Researcher: The target is a MoaD/ThiS family protein from Ignisphaera aggregans, and an antibody Fv covers one of its strands, the following loop and the face of a neighbouring helix.

Target: MRLKIKLFSVYKEAFGLHEITVELHANEITVENLINTLATISAKFNKIVKEFPPAILVNGLPLQKSDKIYGDCEVVLFPPASGGFLVKSFSSLRGTSNSKIS

Starting Fv: VH: EVQLVESGAEVKKPGASVKVSCKASGYSFEISTIHWVRQAPGQRLEWMGWIRINSGETKYSQKFQDRVTITRDTSASTAYMELSSLRSEDTAIYYCAREKVNIKPEGSNHWGSALYYWGQGTLVTVSS VL: QSALTQPASVSGSPGQSITISCTGTSSDVGGYYGVSWFQQHPGKAPKLMLYDVSRRPSGVSSRFSGSKSGNTASLTISGLQAEDEADYYCSSYVSEYTYVFGGGTKLTVL

Predicted complex (target, then binder):
């Protein structure tokens, strides 16, 4: 399966990219196993997700850790709206130019 | 980090079978493909086959398809290669290997794939 | 599928550059799929030095570079060092994660 993953905020900073494509040798994966897989690829991401677990959309639908992702799809990783740190991070990023952030 | 640890060296008689294990560590085992590659003394690397850990689907090289069976135990994070009807020319080091999870930036032309992680190898000696 | 063709041996002196060739067909080396290069020291597992023709894994020296023209891939080692003395194998991804290997090249550093 191939996943197009859009990365926002601290998750984008961990990979240095707005969007990545990941090829997995499976037809399904849990949200949790996907996050753990990305953590094996990036040490920065591994550190960040332990402190700030991401919210996840799959083809626009919110999923929980135990939910499964099927087939080729779009995944969005972003900070949860209710997190105090993540709210501060969003406010800080919105105050800077797009050319500096992207 | 990904590590592949294989079972110890084995000595077999012609006509016997051997089963080599490959224990993986790391979070990506269930979404990976494990390959088996052998190398006879002084010879080239020879691809034998693979198993997709998630589905259990296998593909074998035509040379080995009648004698090789590749299996896995997902709960033990372990893949197995069994070679039957052993001959003296089957004396070789047997490696397990796997690809790295491929990440590409948007706009890449094609997928590169390579055997990135290797076990230490298992020497199988077949002698009469 | 037949093995990819490599020279049996190459040699060079410390500080020189050497090139190892790997020739296949339009269905492997000459196709859309990537070419990999492995270094193997005696008694050790192969180590990936290059993949997708010219990409280096993390921790591999920039002295190792790769290229492809038609059905021939090349590994170039610049600034040759004693520890580069090893066997070198090319490999081509064919399809469905199937691989073909070259016969290997023994590099001697004189």
């Amino acid at each position: 399966m191939r996943l197009k993953i859009k990365l926002f905020s601290v998750y984008k900073e961990a990979f240095g990219l707005h969007e990545i494509t990941v090829e997995l040798h499976a037809n399904e994966i849990t949200v949790e196993n996907l996050i753990n897989t990305l953590a094996t690829i990036s040490a920065k991401f591994n550190k960040i997700v332990k402190e700030f677990p991401p919210a996840i959309l799959v083809n626009g639908l919110p999923l929980q850790k135990s939910d499964k992702i099927y087939g080729d799809c779009e995944v969005v990783l972003f900070p949860p709206a209710s997190g105090g740190f993540l709210v501060k991070s969003f406010s800080s990023l919105r105050g800077t130019s797009n050319s500096k952030i992207s | 980090e990904v590590q592949l640890v294989e079972s110890g060296a084995e000595v077999k008689k012609p006509g016997a079978s051997v089963k080599v294990s490959c224990k993986a560590s790391g979070y990506s085992f269930e979404i990976s493909t494990i390959h088996w590659v052998r190398q006879a003394p002084g010879q080239r690397l020879e691809w034998m086959g693979w198993i997709r850990i998630n589905s259990g689907e296998t593909k074998y090289s035509q040379k080995f398809q009648d004698r090789v069976t590749i299996t896995r135990d997902t709960s033990a994070s372990t893949a197995y290669m069994e070679l039957s009807s052993l001959r003296s020319e089957d004396t070789a080091i047997y490696y397990c290997a796997r690809e790295k999870v491929n990440i590409k930036p948007e706009g890449s032309n094609h997928w590169g794939s390579a055997l990135y992680y290797w076990g230490q190898g298992t020497l199988v000696t077949v002698s009469s | 599928q037949s093995a990819l063709t490599q020279p049996a041996s190459v040699s060079g002196s410390p500080g020189q550059s050497i090139t190892i060739s790997c020739t296949g067909t339009s269905s492997d080396v000459g196709g859309y799929y990537g070419v990999s290069w492995f270094q193997q020291h005696p008694g050790k597992a192969p180590k990936l030095m290059l993949y997708d023709v010219s990409r280096r894994p993390s921790g591999v020296s920039s002295r190792f570079s790769g290229s492809k023209s038609g059905n021939t891939a090349s590994l170039t080692i610049s600034g040759l060092q004693a520890e580069d003395e090893a066997d070198y194998y090319c490999s081509s991804y064919v399809s469905e994660y199937t691989y073909v290997f070259g016969g290997g090249t023994k590099l001697t550093v004189l």

Modeller: All structures and binding outcomes here are computed by a model, not measured. Residues are numbered sequentially along each chain. Antibody residues carry VH or VL, and the rest belong to the target.

Researcher: What does VH N102L+K104R do? Both sit in CDR-H3, hydrogen bonding backbone to backbone with E23 and T21, respectively.

Modeller: Predicted binding is reduced, and the model cannot place the Fv reliably. Side chains may influence how this loop pairs with the strand, but neither edit is tested alone.

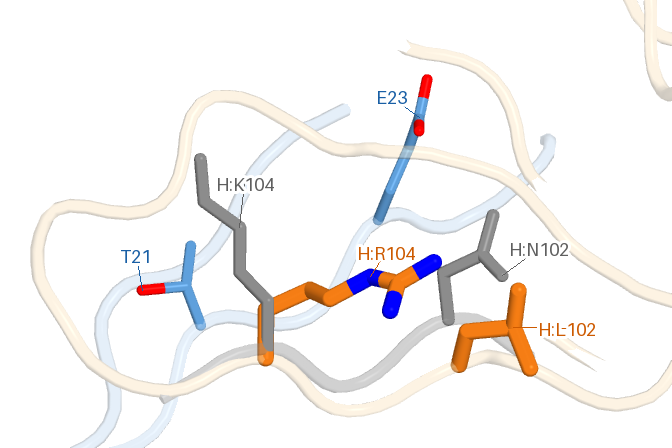
VH N102L+K104R beside T21 and E23, with old side chains gray, new ones orange and target residues blue. Only one of the repeated predictions is pictured each time, with dashes for its possible hydrogen bonds; the text counts only contacts that most of the models share.

Researcher: And VH E30R+I103A? VH E30, in CDR-H1, grazes H25, A26 and N33, while VH I103 rests against I20 and I41.

Modeller: This candidate is a poorer predicted binder, with no dependable placement. Alanine probably leaves a hydrophobic gap between strand and helix, though the charge reversal could also contribute.

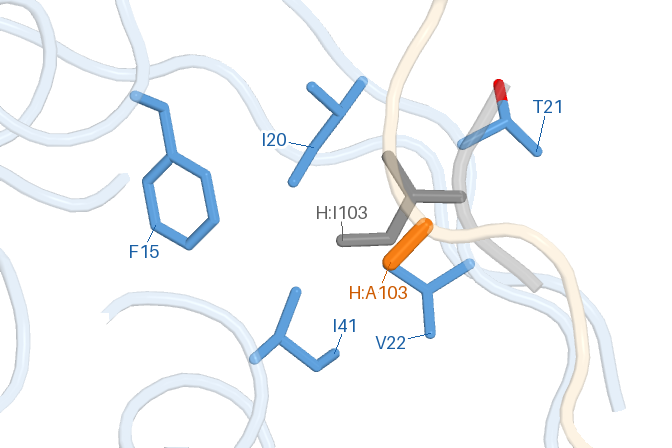
VH I103A, laid onto the template's pose, near I20, V22 and I41.

Researcher: What about VH N54F, in CDR-H2, where the asparagine contacts A26?

Modeller: Predicted binding is improved, so this becomes the template. Phenylalanine keeps A26 and also reaches N27 and E28, suggesting that a broad ring covers this loop better than a small amide.

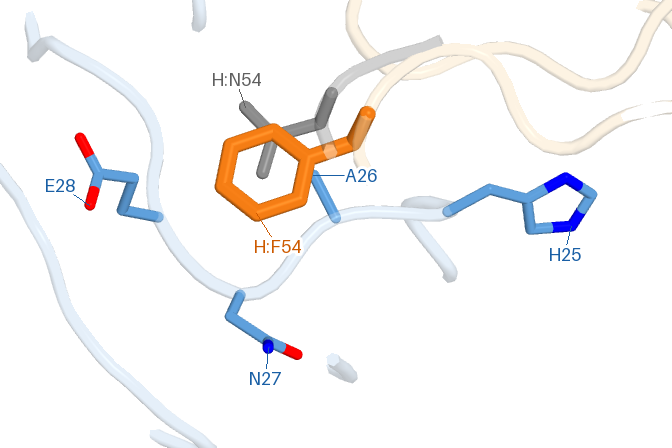
VH N54F beside A26, N27 and E28.

Researcher: Take VH I31F+K100M. VH I31 touches L24, A26, I29 and T37 and bonds to the H25 backbone, and VH K100 touches I41.

Modeller: The pair is computed to be favorable and is carried forward. VH F31 meets A26, I29 and N33 without that backbone bond, while VH M100 lies against T40 and I41. VH R52 gains a hydrogen bond to H25 as VH T33 loses one. Better nonpolar coverage may help, but the credit cannot be divided.

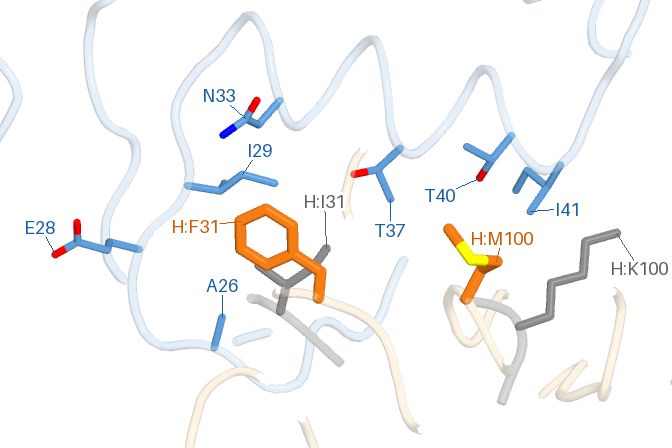
VH I31F+K100M near A26, I29, N33, T40 and I41.

Researcher: How does VH R52H+M100F+W111Y fare? Besides those contacts of VH R52 and VH M100, VH W111 spans R2, T21, V22 and E23.

Modeller: It is far less likely to bind, by the model, and its position is uncertain. A smaller ring may cover the strand poorly, though either other edit could be responsible.

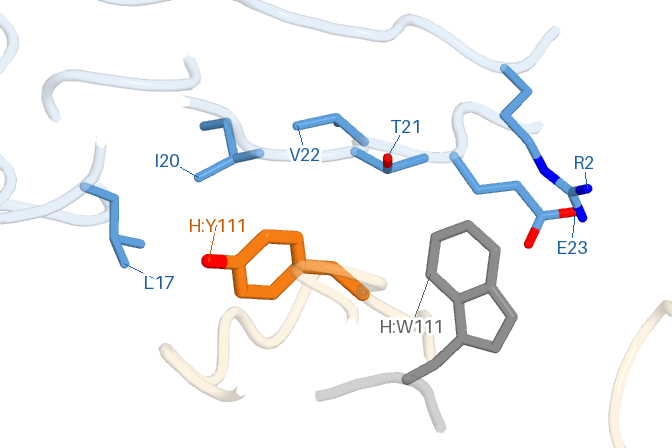
VH W111Y with R2, T21, V22 and E23.

Researcher: And VH F54I + VL Y33F? VH F54 now contacts A26 and N27, and VL Y33 hydrogen bonds to E23.

Modeller: Predicted binding is greatly reduced, with no trustworthy pose. Losing the ring over the loop could matter, as could losing the tyrosine hydroxyl.

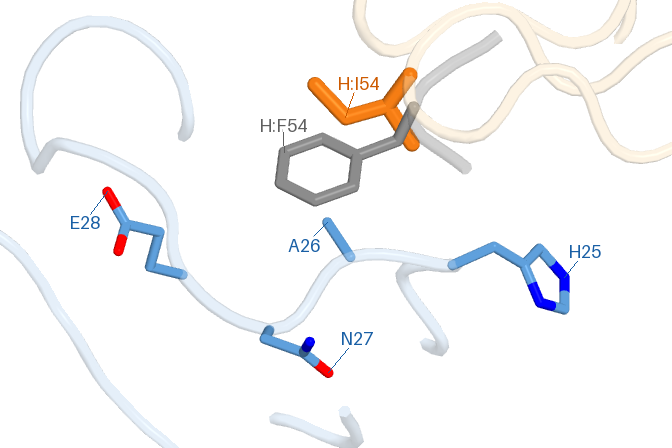
VH F54I beside A26 and N27.

Researcher: What of VH K104L + VL Y33T, at the residues bonding to T21 and E23?

Modeller: This is a much poorer predicted binder, and no clear complex emerges. Threonine is probably too short to reach E23, but leucine's share is unknown.

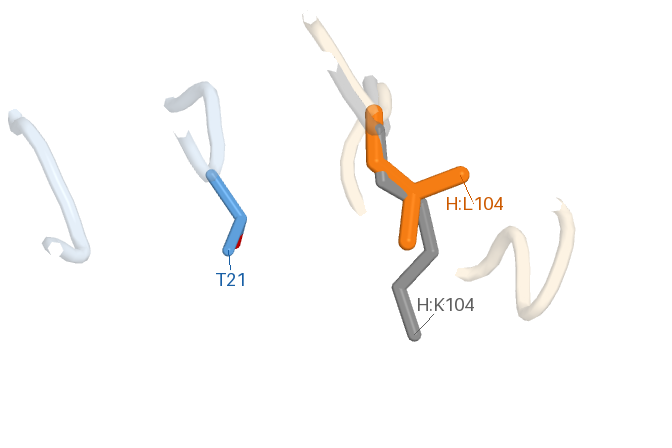
VH K104L beside T21.

Researcher: Consider VH Y116W+Y117F + VL R55S. The old residues respectively touch I41, bond to the T40 backbone and brush L17.

Modeller: These edits are predicted to impair binding. None of the new residues holds a consistent target contact. Phenylalanine lacks the hydroxyl that presumably reaches T40, which may be part of the cost.

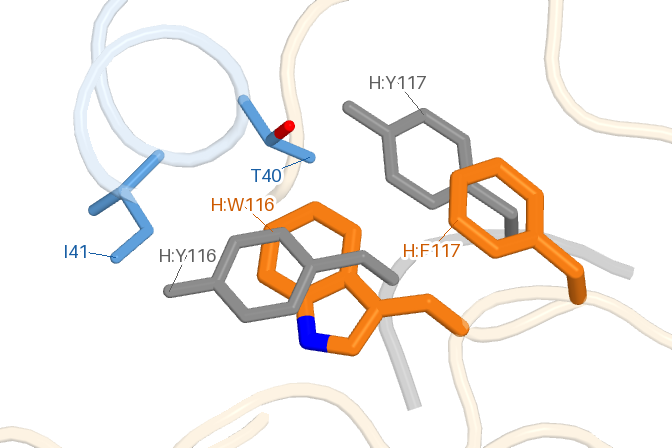
VH Y116W+Y117F near T40 and I41.

Researcher: And VH F31L+N102D+W111P? VH F31 covers A26, I29 and N33, VH N102 bonds to E23 by backbone and side chain, and VH W111 lies across the strand.

Modeller: The set is computed to be strongly unfavorable and cannot be positioned with confidence. Two aromatic surfaces go and a negative charge arrives beside E23, all plausible liabilities.

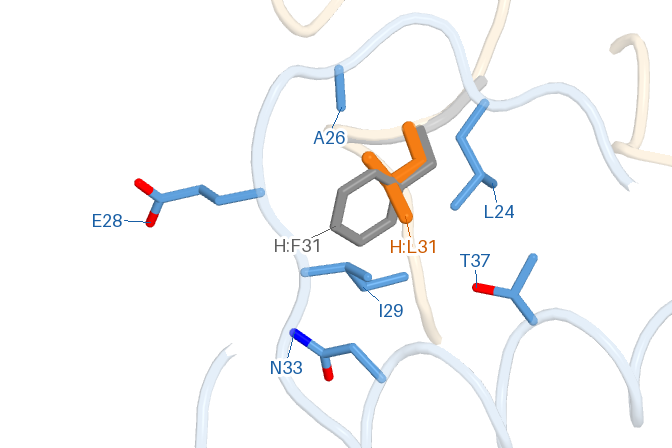
VH F31L, laid onto the template's pose, near A26, I29 and N33.

Researcher: What about VH S28D+F54L? VH S28 nestles against T37 and hydrogen bonds to it, while VH F54 covers A26 and N27.

Modeller: Predicted binding falls sharply, leaving the pose unresolved. Aspartate cannot donate a hydrogen bond as serine's hydroxyl does, and leucine may be a poor substitute for the flat ring.

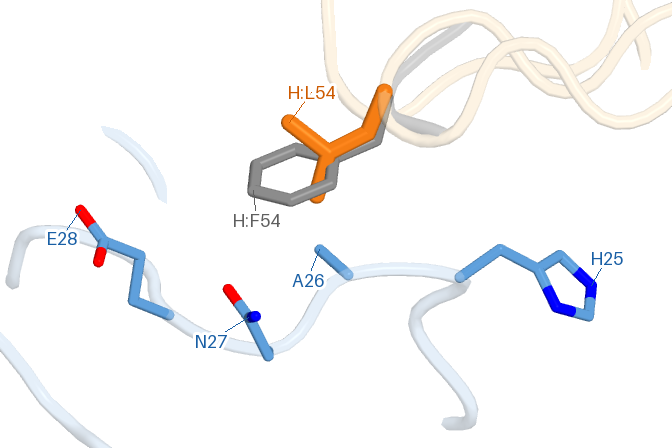
VH F54L, laid onto the template's pose, beside A26 and N27.

Researcher: Then VH N102H+Y116F, where the old residues bond to E23 and touch I41?

Modeller: The model makes this candidate much less likely to bind. VH H102 keeps only the backbone bond to E23, and VH F116 just skims I41. These modest losses do not fully explain so large a drop.

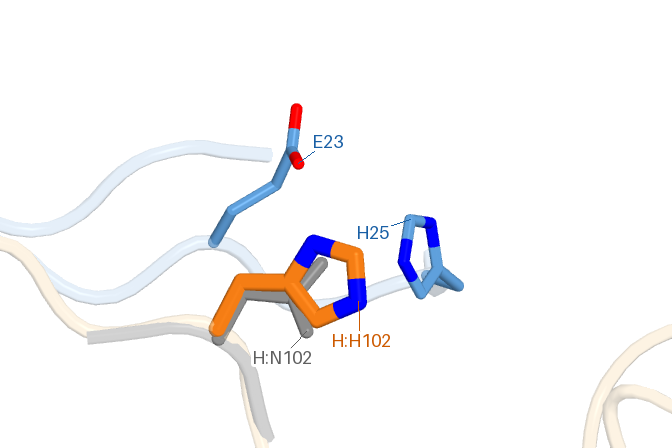
VH N102H beside E23 and H25.

Researcher: How about VH M100L+G112I? The methionine contacts T40 and I41, and the glycine has no regular target contact.

Modeller: Predicted binding is greatly improved, giving a new template. VH L100 lies against T37 and T40, while VH I112 has no lasting contact. VH F31 gains L24 and VH F54 gains H25, though VH S28 loses contacts with T37. Leucine may fit the helix better, or replacing glycine may stiffen CDR-H3.

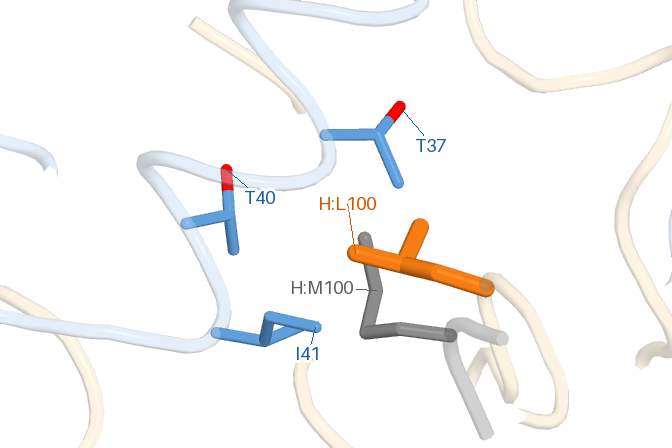
VH M100L near T37, T40 and I41.

Researcher: And VL G34D, at a CDR-L1 position with no persistent target contact?

Modeller: Predicted binding is essentially unchanged, and the template stays. Aspartate also remains clear of the target, which probably explains the indifference, although VH I103 loses a contact with F15.

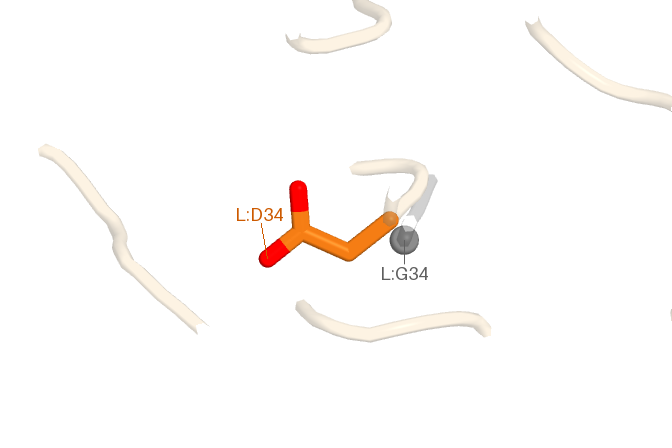
VL G34D, with no target residue close enough to draw.

Researcher: What does VH F54Q+V101Y+K104Y do? VH F54 covers H25, A26 and N27, VH V101 sits against V22, L24 and T37, and VH K104 pairs with T21.

Modeller: It is predicted to impair binding severely, with no reliable arrangement. Tyrosine may be too bulky for the valine's niche, but the other edits cloud that reading.

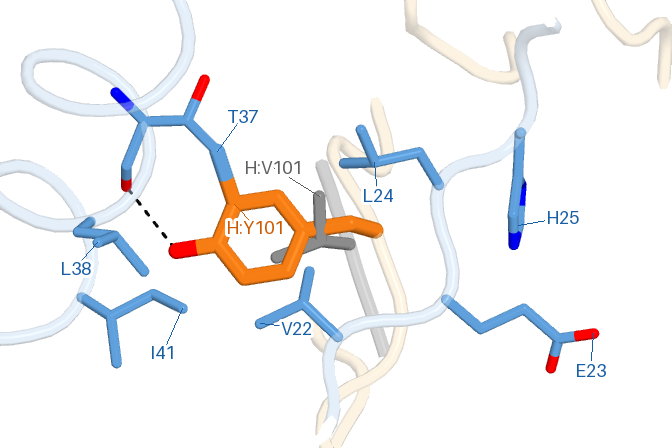
VH V101Y among V22, L24, T37 and I41.

Researcher: And VH L100R+N102P + VL Y99W? VH L100 contacts T37 and T40, VH N102 bonds to the E23 backbone, and VL Y99 has no stable target contact.

Modeller: This is a better predicted binder and becomes the template. The pose shifts, with VH R100 only brushing T40 and I41 and VL W99 still making no firm contact. VH P102 touches E23 and keeps the backbone bond, presumably through its carbonyl, and VH E106 gains a bond to the E19 backbone. Proline may hold the loop in shape for strand pairing, though its effect is not isolated.

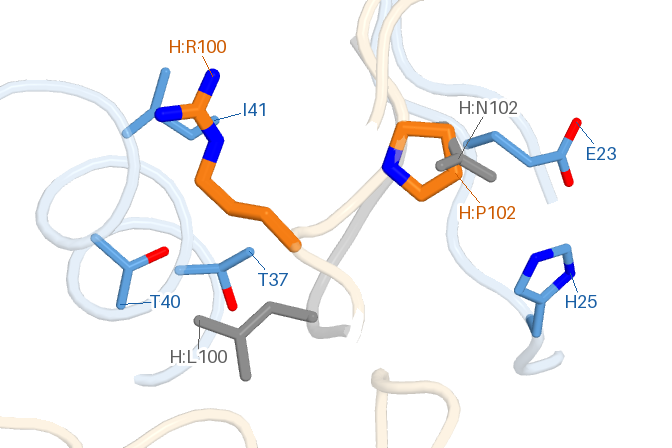
VH L100R+N102P near E23, T40 and I41.

Researcher: What about VH S28V+R52K? In this template VH S28 hydrogen bonds to T37, and VH R52 leans on H25.

Modeller: The pair is computed to be unfavorable and is not kept. VH V28 touches N33 instead of T37, while VH K52 still meets H25. The missing hydroxyl is a plausible cause, but lysine may contribute.

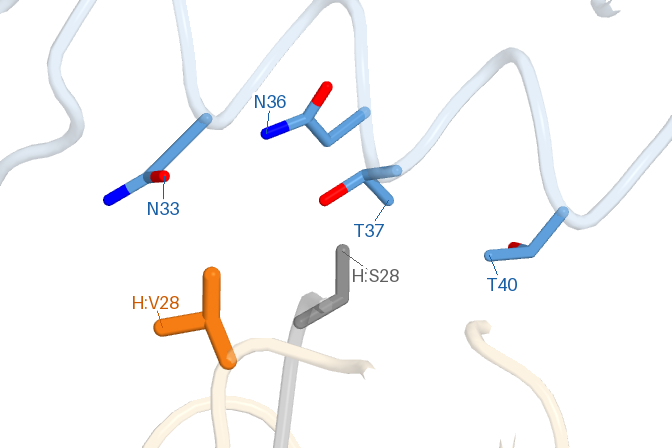
VH S28V near N33 and T37.

Researcher: Which design comes out best overall?

Modeller: The template carrying VH I31F+N54F+K100R+N102P+G112I + VL Y99W, a far better predicted binder than the start, with a confidently modelled interface.

Its sequences: VH: EVQLVESGAEVKKPGASVKVSCKASGYSFEFSTIHWVRQAPGQRLEWMGWIRIFSGETKYSQKFQDRVTITRDTSASTAYMELSSLRSEDTAIYYCARERVPIKPEGSNHWISALYYWGQGTLVTVSS VL: QSALTQPASVSGSPGQSITISCTGTSSDVGGYYGVSWFQQHPGKAPKLMLYDVSRRPSGVSSRFSGSKSGNTASLTISGLQAEDEADYYCSSYVSEYTWVFGGGTKLTVL

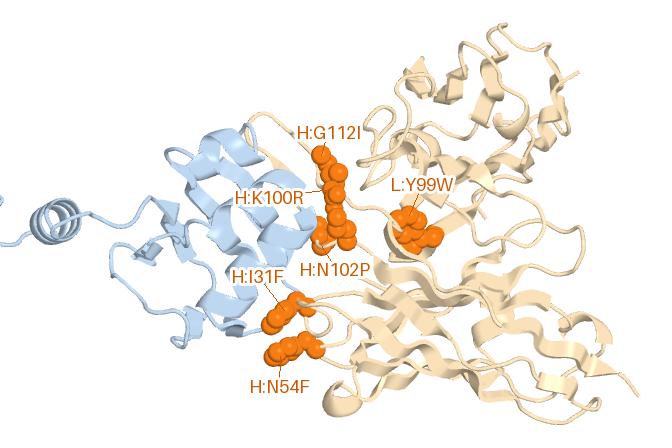
The whole final complex, with the target pale blue, the Fv pale orange and side chains that differ from the start as orange spheres.

Researcher: So what does this target want from a binder?

Modeller: The predictions favor a CDR-H3 that pairs with the backbone of E19, T21 and E23, using VH E106, K104 and P102, with VH W111 lying across that strand. At the helix they favor compact hydrophobic residues, VH V101 and I103, against I41, and a small hydroxyl at VH 28 for T37. Around the loop they favor phenylalanines at VH 31 and 54, flanking A26, with VH R52 against H25. VH 100 accepts varied side chains.

They argue against removing those aromatic rings, enlarging VH 101, shrinking VH 103, replacing VH K104, or stripping the hydroxyls that reach T37 and E23. Most of this rests on combined edits, and VH N54F is the only predicted gain traced to a single one.